# Fitting a minibinder to a bacterial Fe2OG dioxygenase domain-containing protein

A surface that mixes hydrophobic side chains, charged groups and exposed backbone poses a chemical problem: a binder must cover the greasy parts without stranding polar groups away from water. The site on this bacterial Fe2OG dioxygenase domain-containing protein offered such a mixture, spread over several helices and a long loop.

Target sequence: MDDFIEVYPDAVPAATCARIIEQFEASGQDQPGLVGGGLFPDLKNSRDISITGKQEWRETEVVFVQAIMNGLARYLRRYPYTLIAPLMVQHGANPDEVRRLSAEDFATLPDVALGEIIRSIFRPGRINLQRYRAGEGGYPYWHCELYPRDPQCETLHRHLLWTVYLNDDFQAGETEFFHQQRKVPPRTGSLLIAPAAFTHTHRGNRPAGGDKYIATSWVLFNRAEQIFGKPPG

Starting minibinder, 84 residues: MSDFFSYSDEERERFRRVVREAKRALEREERRAGGDLKKLAKAFRKIFKASAKKLGISESAAVLYIAVLLGWVGRIIPIGDDDD

Predicted starting complex, target first:
Amino acid sequence: MDDFIEVYPDAVPAATCARIIEQFEASGQDQPGLVGGGLFPDLKNSRDISITGKQEWRETEVVFVQAIMNGLARYLRRYPYTLIAPLMVQHGANPDEVRRLSAEDFATLPDVALGEIIRSIFRPGRINLQRYRAGEGGYPYWHCELYPRDPQCETLHRHLLWTVYLNDDFQAGETEFFHQQRKVPPRTGSLLIAPAAFTHTHRGNRPAGGDKYIATSWVLFNRAEQIFGKPPG
Amino acid sequence: MSDFFSYSDEERERFRRVVREAKRALEREERRAGGDLKKLAKAFRKIFKASAKKLGISESAAVLYIAVLLGWVGRIIPIGDDDD
């Protein structure tokens, strides 16, 4: 049975992961990790760097965007209703002859067309690098990514979450999914993609024997005015 | 890792250009049909068929691709039978 949690090995080369960790430590830019816009170390205990839009992190941002686009394309070919279900396309000459475009029609798209569809429907979230200190760090609070945080409901547009594990030289430190009864072990360079909603409530288990480093963000729907075109004249 | 981006920026722009051309043609035929749904469906079929040929993809793939990029989702697009 599908649990909609996909893990893609070798999405980021190990040497690249190591360089990102070196830059994380050399930068001195880390801040205490936030949850729900506030500092609650009992709920999440990490050191974070938000890298999106920072010039010194531009090369790293490109690495993740490329890895995520590759993983997302694979995810959508595996689970096309991630995209098709909310955006049903129908056609016909009359009501008796209506056809709905299907997962089979989606499967015939070349990668360039799929890439353009992805860019039309989805937008990237801000990328966070996170360090979880051995024996102390973790995200023990069971959570999902959707909640009404801001007046524009920006966080409610989160459709998928993703995580790239930057190292695995530690014990434990799994991403654990409550309802799926699944612990995803960190593997250097692997990319996790899963739904963002409450069905995929998850937590970050405490690492032992070494610090855990990840990159994480979301895939968001674009706003309705971008997806559904310009209002008629 | 598999390289999803094996296609060029030029190929991406070619696909986008076909969408823009199709949009203009579809909008023109919508005005010309004047509410005649059979006439509109026939004209739309020709435009999607031509677009599919330009892109080197199936007609159904072209309808999906173009409809999504135009925001023509969640509605019925009038596309008639093969008139040849």

All structures and binding effects here were computed, so experiments might show something different. Each mutant was made from the running best and compared with it, and every swap refers to a binder position.

## The loop edge and the helical face

I79V was predicted to destabilize the complex severely. In the starting design, I79 lay in the binder's C-terminal loop, resting against target H91 while its backbone hydrogen-bonded to the backbone of target G92 and A93. Valine keeps the branched shape but is one carbon shorter, which may have weakened that packing. The mutant could not be placed reliably, however, so the size of the effect went unexplained.

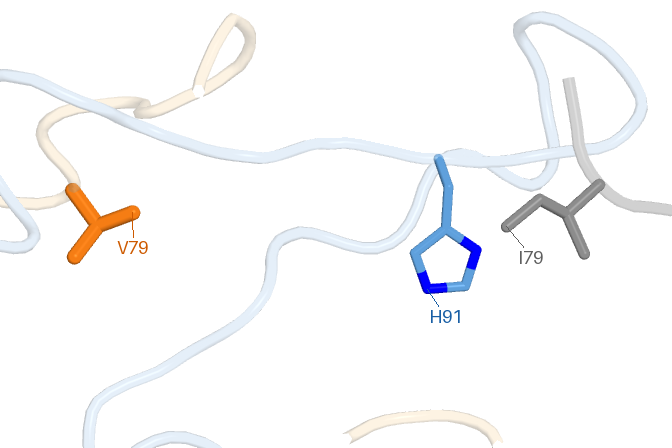
I79V laid onto the earlier design's pose beside target H91, with the old side chain gray, the new one orange and target residues blue. Throughout, dashed lines are the polar contacts of just the one model drawn; some don't hold up in repeat predictions, and the text doesn't count them.

L64W was expected to hurt greatly. From helix 3 of the binder, L64 reached into a hydrophobic patch formed by target V89, L101, F106 and L109. No dependable binding mode emerged with tryptophan, whose rigid double ring was probably too bulky for a space that accommodated leucine.

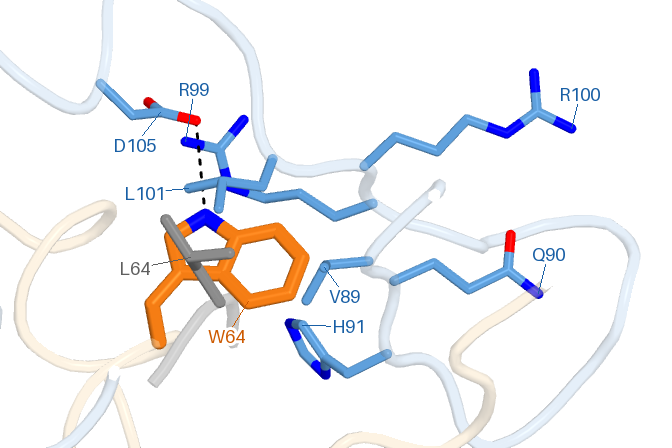
L64W with nearby target residues, including V89, L101 and D105.

The swap E11S was predicted to be strongly deleterious. E11, in binder helix 1, had leaned on target V112, and the mutant's position was uncertain. Glutamate has nonpolar carbons beneath its charge and favors a helix more than serine does, so either packing or helix stability could have suffered. The starting design remained the running best.

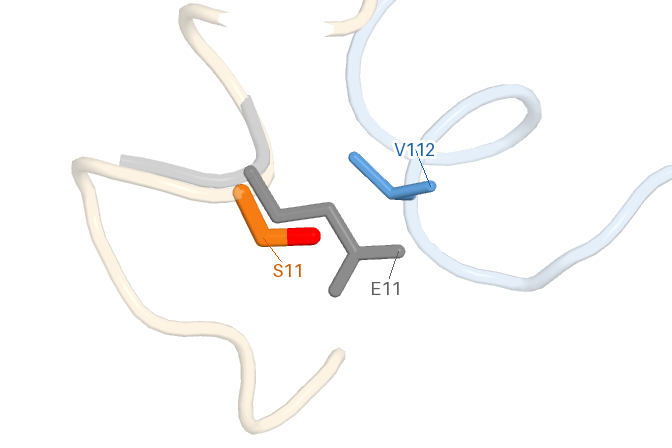
E11S laid onto the earlier design's pose, next to target V112.

I76N was predicted to stabilize the complex. In the binder's C-terminal loop, isoleucine had touched target Q90, H91 and V98. Asparagine kept the contacts with H91 and V98 and added a hydrogen bond to the backbone of target G92, while elsewhere binder S58 gained one to target T108. A small amide plausibly suited this loop because it could pair with exposed backbone, which a hydrocarbon cannot do. This mutant became the running best.

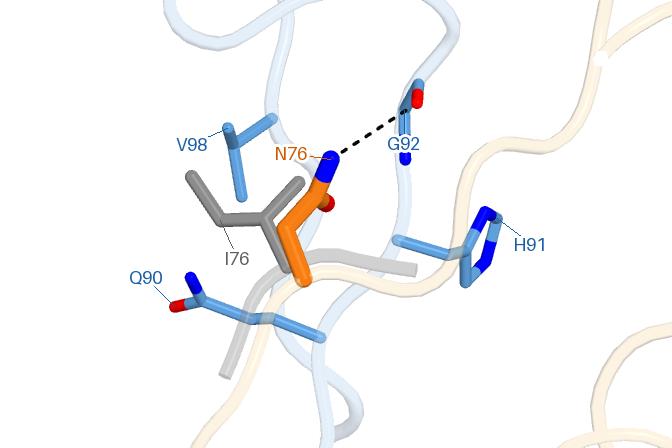
I76N among target Q90, H91, G92 and V98.

R16Y was expected to hurt and was not kept. R16, in binder helix 1, had formed a salt bridge with target E116. Tyrosine still touched that glutamate and hydrogen-bonded to it, but binder Y65 lost its own contact with E116. A neutral hydroxyl was probably a poorer partner for the carboxylate than a positive charge.

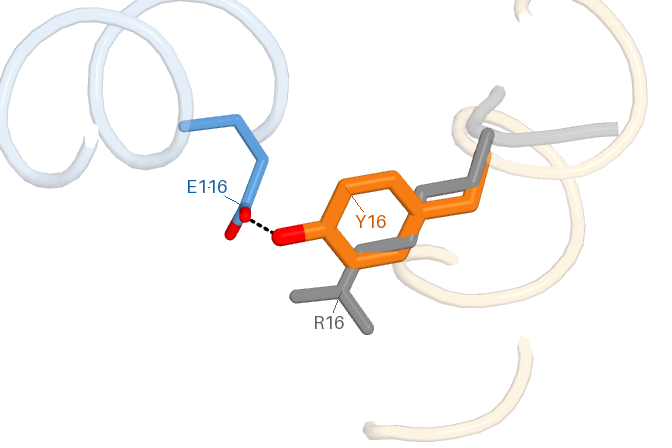
R16Y beside target E116.

For I77R, the prediction was a large destabilization, and the swap was dropped. Binder I77 had lain against target H91 and paired its backbone with target Q90 and G92. Arginine only grazed Q90, and the whole binder shifted: its S60 lost packing against target D105, and its L64 parted from target V89. Backbone hydrogen bonds can apparently depend on a side chain that seats the loop in position.

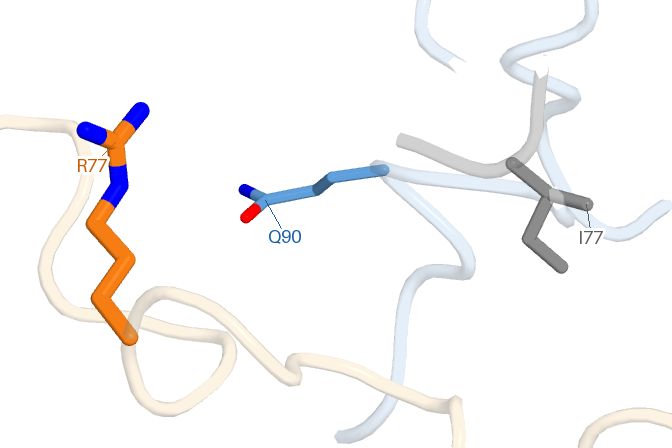
I77R near target Q90, with the old binder laid onto the new pose.

## The flanks of the site

F4I was predicted to be neutral. In the running best, F4 of the binder's N-terminal loop touched target M69, N70, A73 and G115. Isoleucine retained N70 and A73, exchanged the others for target D111, and made a backbone hydrogen bond to N70. This flank seemed able to trade one set of contacts for another, and F4 stayed.

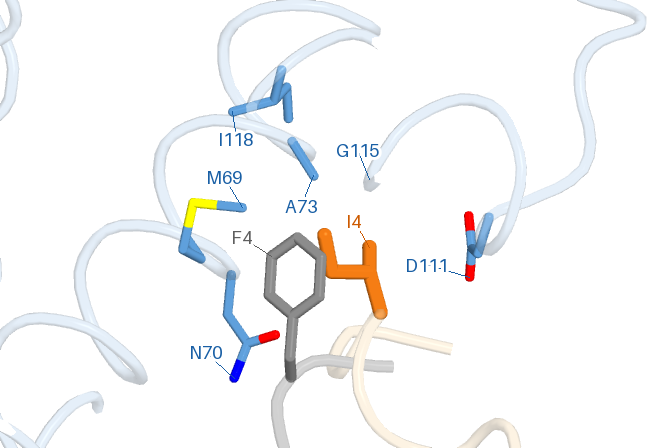
F4I with target M69, N70, A73, D111 and G115, the old binder laid onto the new pose.

The triple mutant L37Y/V73A/R75T was expected to help. In binder helix 2, L37 had made no lasting contact, whereas tyrosine reached target A93, N94 and P95 and hydrogen-bonded to the backbone of G92. In the binder's C-terminal loop, alanine at 73 kept target L87 and F228 but gave up V89. Threonine at 75 met target P231, where arginine had only brushed M88 and Q90.

Binder E30, G71 and W72 also gained contacts with the target's C-terminal tail, although binder F4 lost some packing and S58 lost its hydrogen bond. The longer reach of tyrosine was an attractive explanation, but this comparison could not separate the swaps. All three entered the running best.

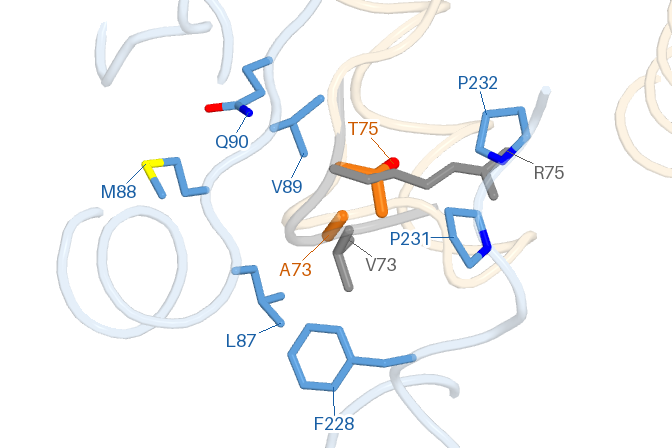
V73A and R75T with target residues including L87, V89, F228 and P231.

## The hydrophobic center and its polar border

F15I was predicted to be highly deleterious and was discarded. F15 projected from binder helix 1 onto target P110, V112 and A113. A flat aromatic ring can cover such small side chains broadly, while isoleucine is shorter and branches near the backbone. Lost coverage was a reasonable inference, although the mutant gave no trustworthy arrangement to inspect.

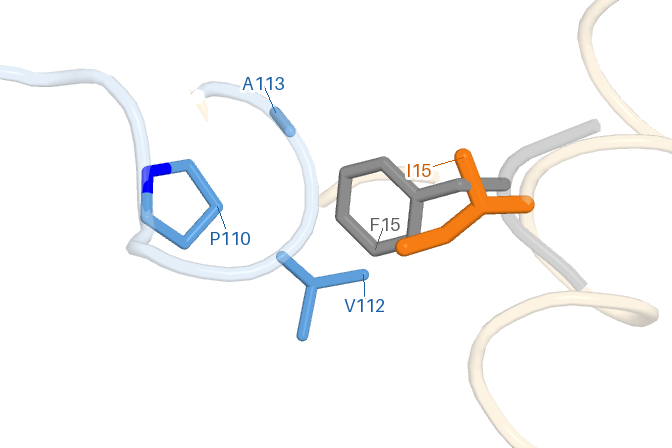
F15I facing target P110, V112 and A113.

Together, A67D/L69A/T75I were predicted to destabilize the complex greatly, and none was kept. In binder helix 3, A67 had lightly touched target V89, and L69 had rested on target E116 and I117. Binder T75 had met target P231. The mutant's placement was unresolved. A charge beside hydrophobic surface or the loss of leucine's bulk could each have been costly, but no single swap could be blamed.

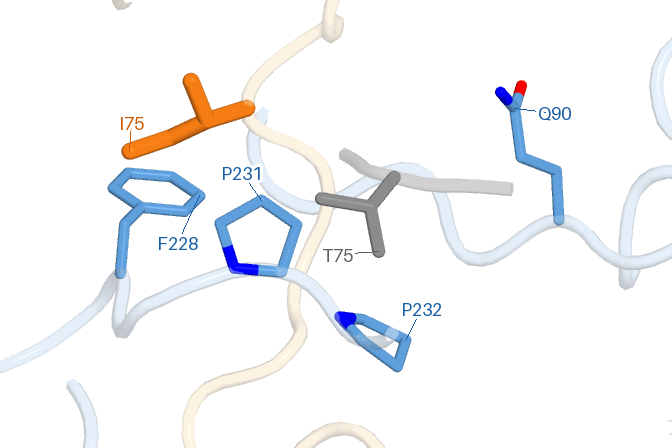
T75I laid onto the earlier design's pose, with target Q90, F228, P231 and P232.

I79R was expected to hurt. Arginine preserved the backbone pairing with target G92 and A93 and even added a hydrogen bond to H91. However, it brought positive charge near target R99, and binder N76 lost its contacts with target H91 and G92. Repulsion and a disturbed loop probably outweighed the new bond, and I79 stayed.

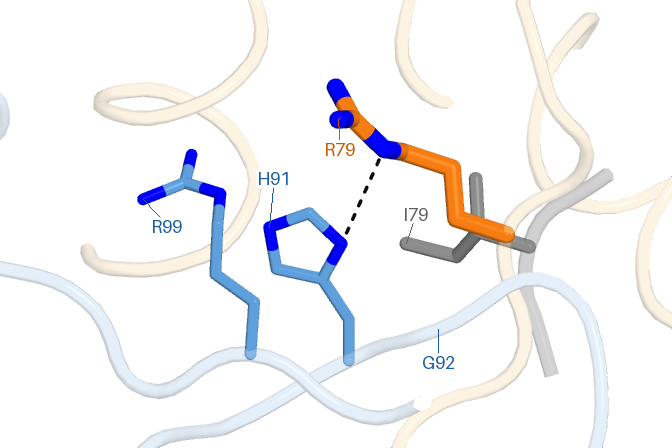
I79R with target H91, G92 and R99.

F15E/L69G/I79L was predicted to be severely deleterious, leaving the running best unchanged. It put a charge where the binder's ring had covered target P110, V112 and A113, removed the side chain that met target E116 and I117, and reshaped the one beside target H91. Glycine may also have loosened helix 3. With no convincing complex to examine, these effects could not be disentangled.

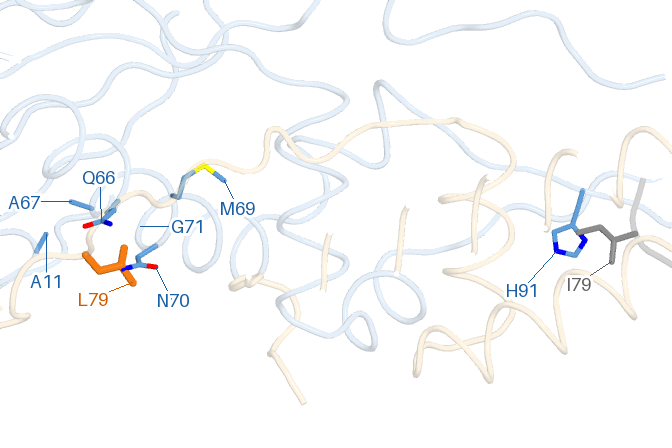
I79L laid onto the earlier design's pose, with target residues including M69, N70 and H91.

R12Q was expected to make little difference. In the running best, R12 of binder helix 1 formed a salt bridge with target E116 but also lay against the positive target R119. Glutamine replaced both interactions with a hydrogen bond to E116. The lost attraction and the relieved repulsion may have roughly cancelled, and R12 was retained.

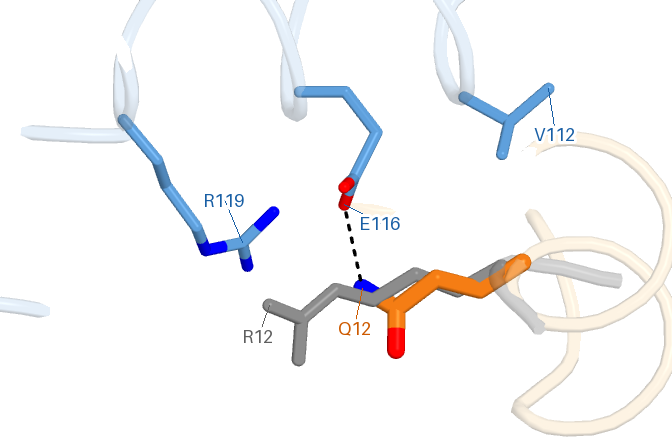
R12Q near target V112, E116 and R119.

L64V was predicted to destabilize the complex and was set aside. Valine still reached target L101 and L109 but no longer met V89 or F106. Taken with the tryptophan mutant, this suggested that the patch selected for size and shape as well as hydrophobicity, with leucine fitting better than either alternative.

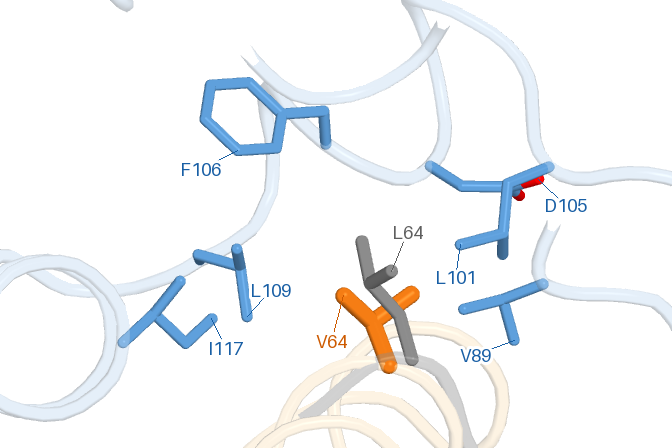
L64V with target residues including V89, L101, F106 and L109.

## The binder's terminal loops

T75R was predicted to be beneficial and became the running best. Restoring arginine exchanged the contact with target P231 for glancing ones with Q90 and F228, and binder E30, G71 and W72 lost their added contacts with the target's tail. In return, binder N76 gained a hydrogen bond to target Q90 and packing against V98, and binder F4 regained target N70. The benefit may therefore have come indirectly, through the seating of the loop. The reversal also implied that the earlier triple mutant owed its gain to L37Y, V73A or both.

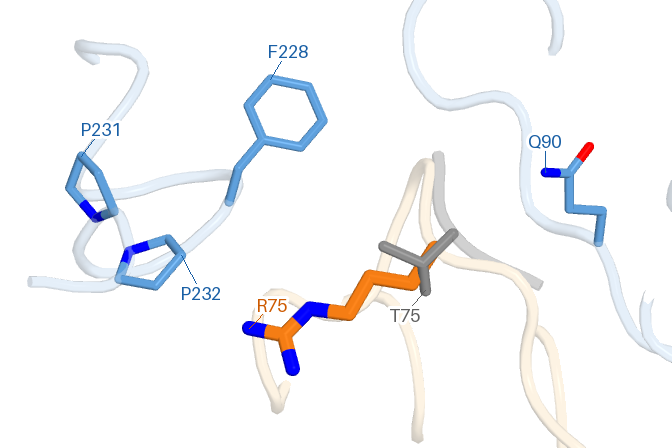
T75R among target Q90, F228, P231 and P232.

In this new background, I79V was expected to hurt and was not adopted. Valine kept the contact with target H91 and the backbone bonds to G92 and A93. Binder N76 lost target V98, but other contacts appeared, so the contacts offered no clear explanation. The direction matched the earlier valine mutant, though the predicted penalty was smaller.

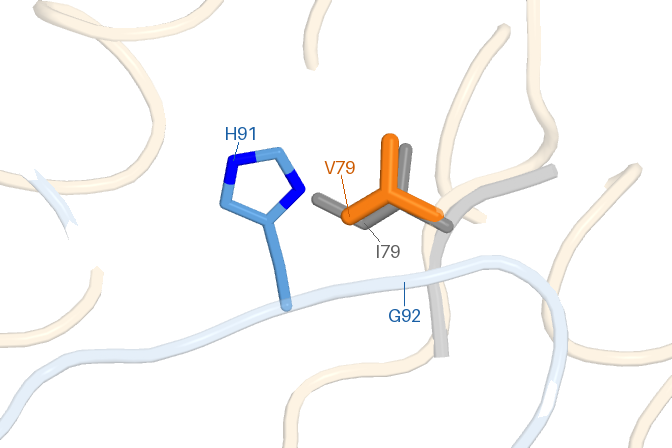
I79V beside target H91 and G92.

Y7F was predicted to be deleterious, so tyrosine stayed. In the binder's N-terminal loop, either ring lay against target D111 and V112. The contacts did not reveal why the hydroxyl mattered, although a polar tip may be better suited to a partly exposed position near aspartate.

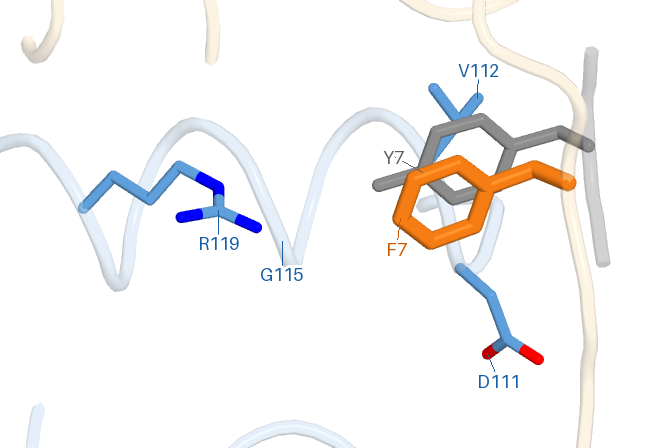
Y7F with target D111, V112, G115 and R119.

## The interface as a whole

The best design overall carried L37Y/V73A/I76N. It was predicted to form a much more favorable complex than the starting design, with a confidently modelled interface.

Final sequence: MSDFFSYSDEERERFRRVVREAKRALEREERRAGGDYKKLAKAFRKIFKASAKKLGISESAAVLYIAVLLGWAGRNIPIGDDDD

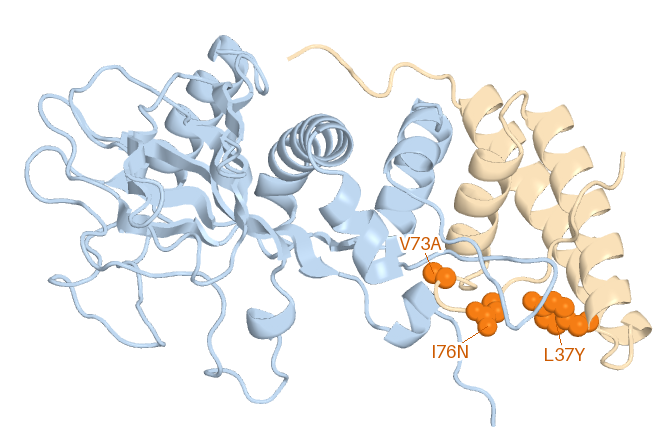
The final complex, with the target pale blue, the binder pale orange and side chains that differ from the start as orange spheres.

The predictions favored a closely fitted hydrophobic center: an aromatic ring at binder position 15 over target P110, V112 and A113, and leucine at 64 against target V89, L101, F106 and L109. Binder Y65, V68 and L69 continued this surface over target I117, though none was tested alone. Around the center, they favored binder Y7 and E11 beside target V112, and a positive charge at 16 for target E116. Binder positions 4 and 12 each tolerated the alternative tried.

Along target Q90 to A93, the predictions favored backbone pairing through isoleucines at binder positions 77 and 79, a small amide at 76, and arginine over threonine at 75. Tyrosine at 37 and alanine at 73 were favored as a pair. They disfavored enlarging or shrinking binder L64, trimming Y7, E11, F15 or I79, neutralizing R16, and placing arginine at 77 or 79.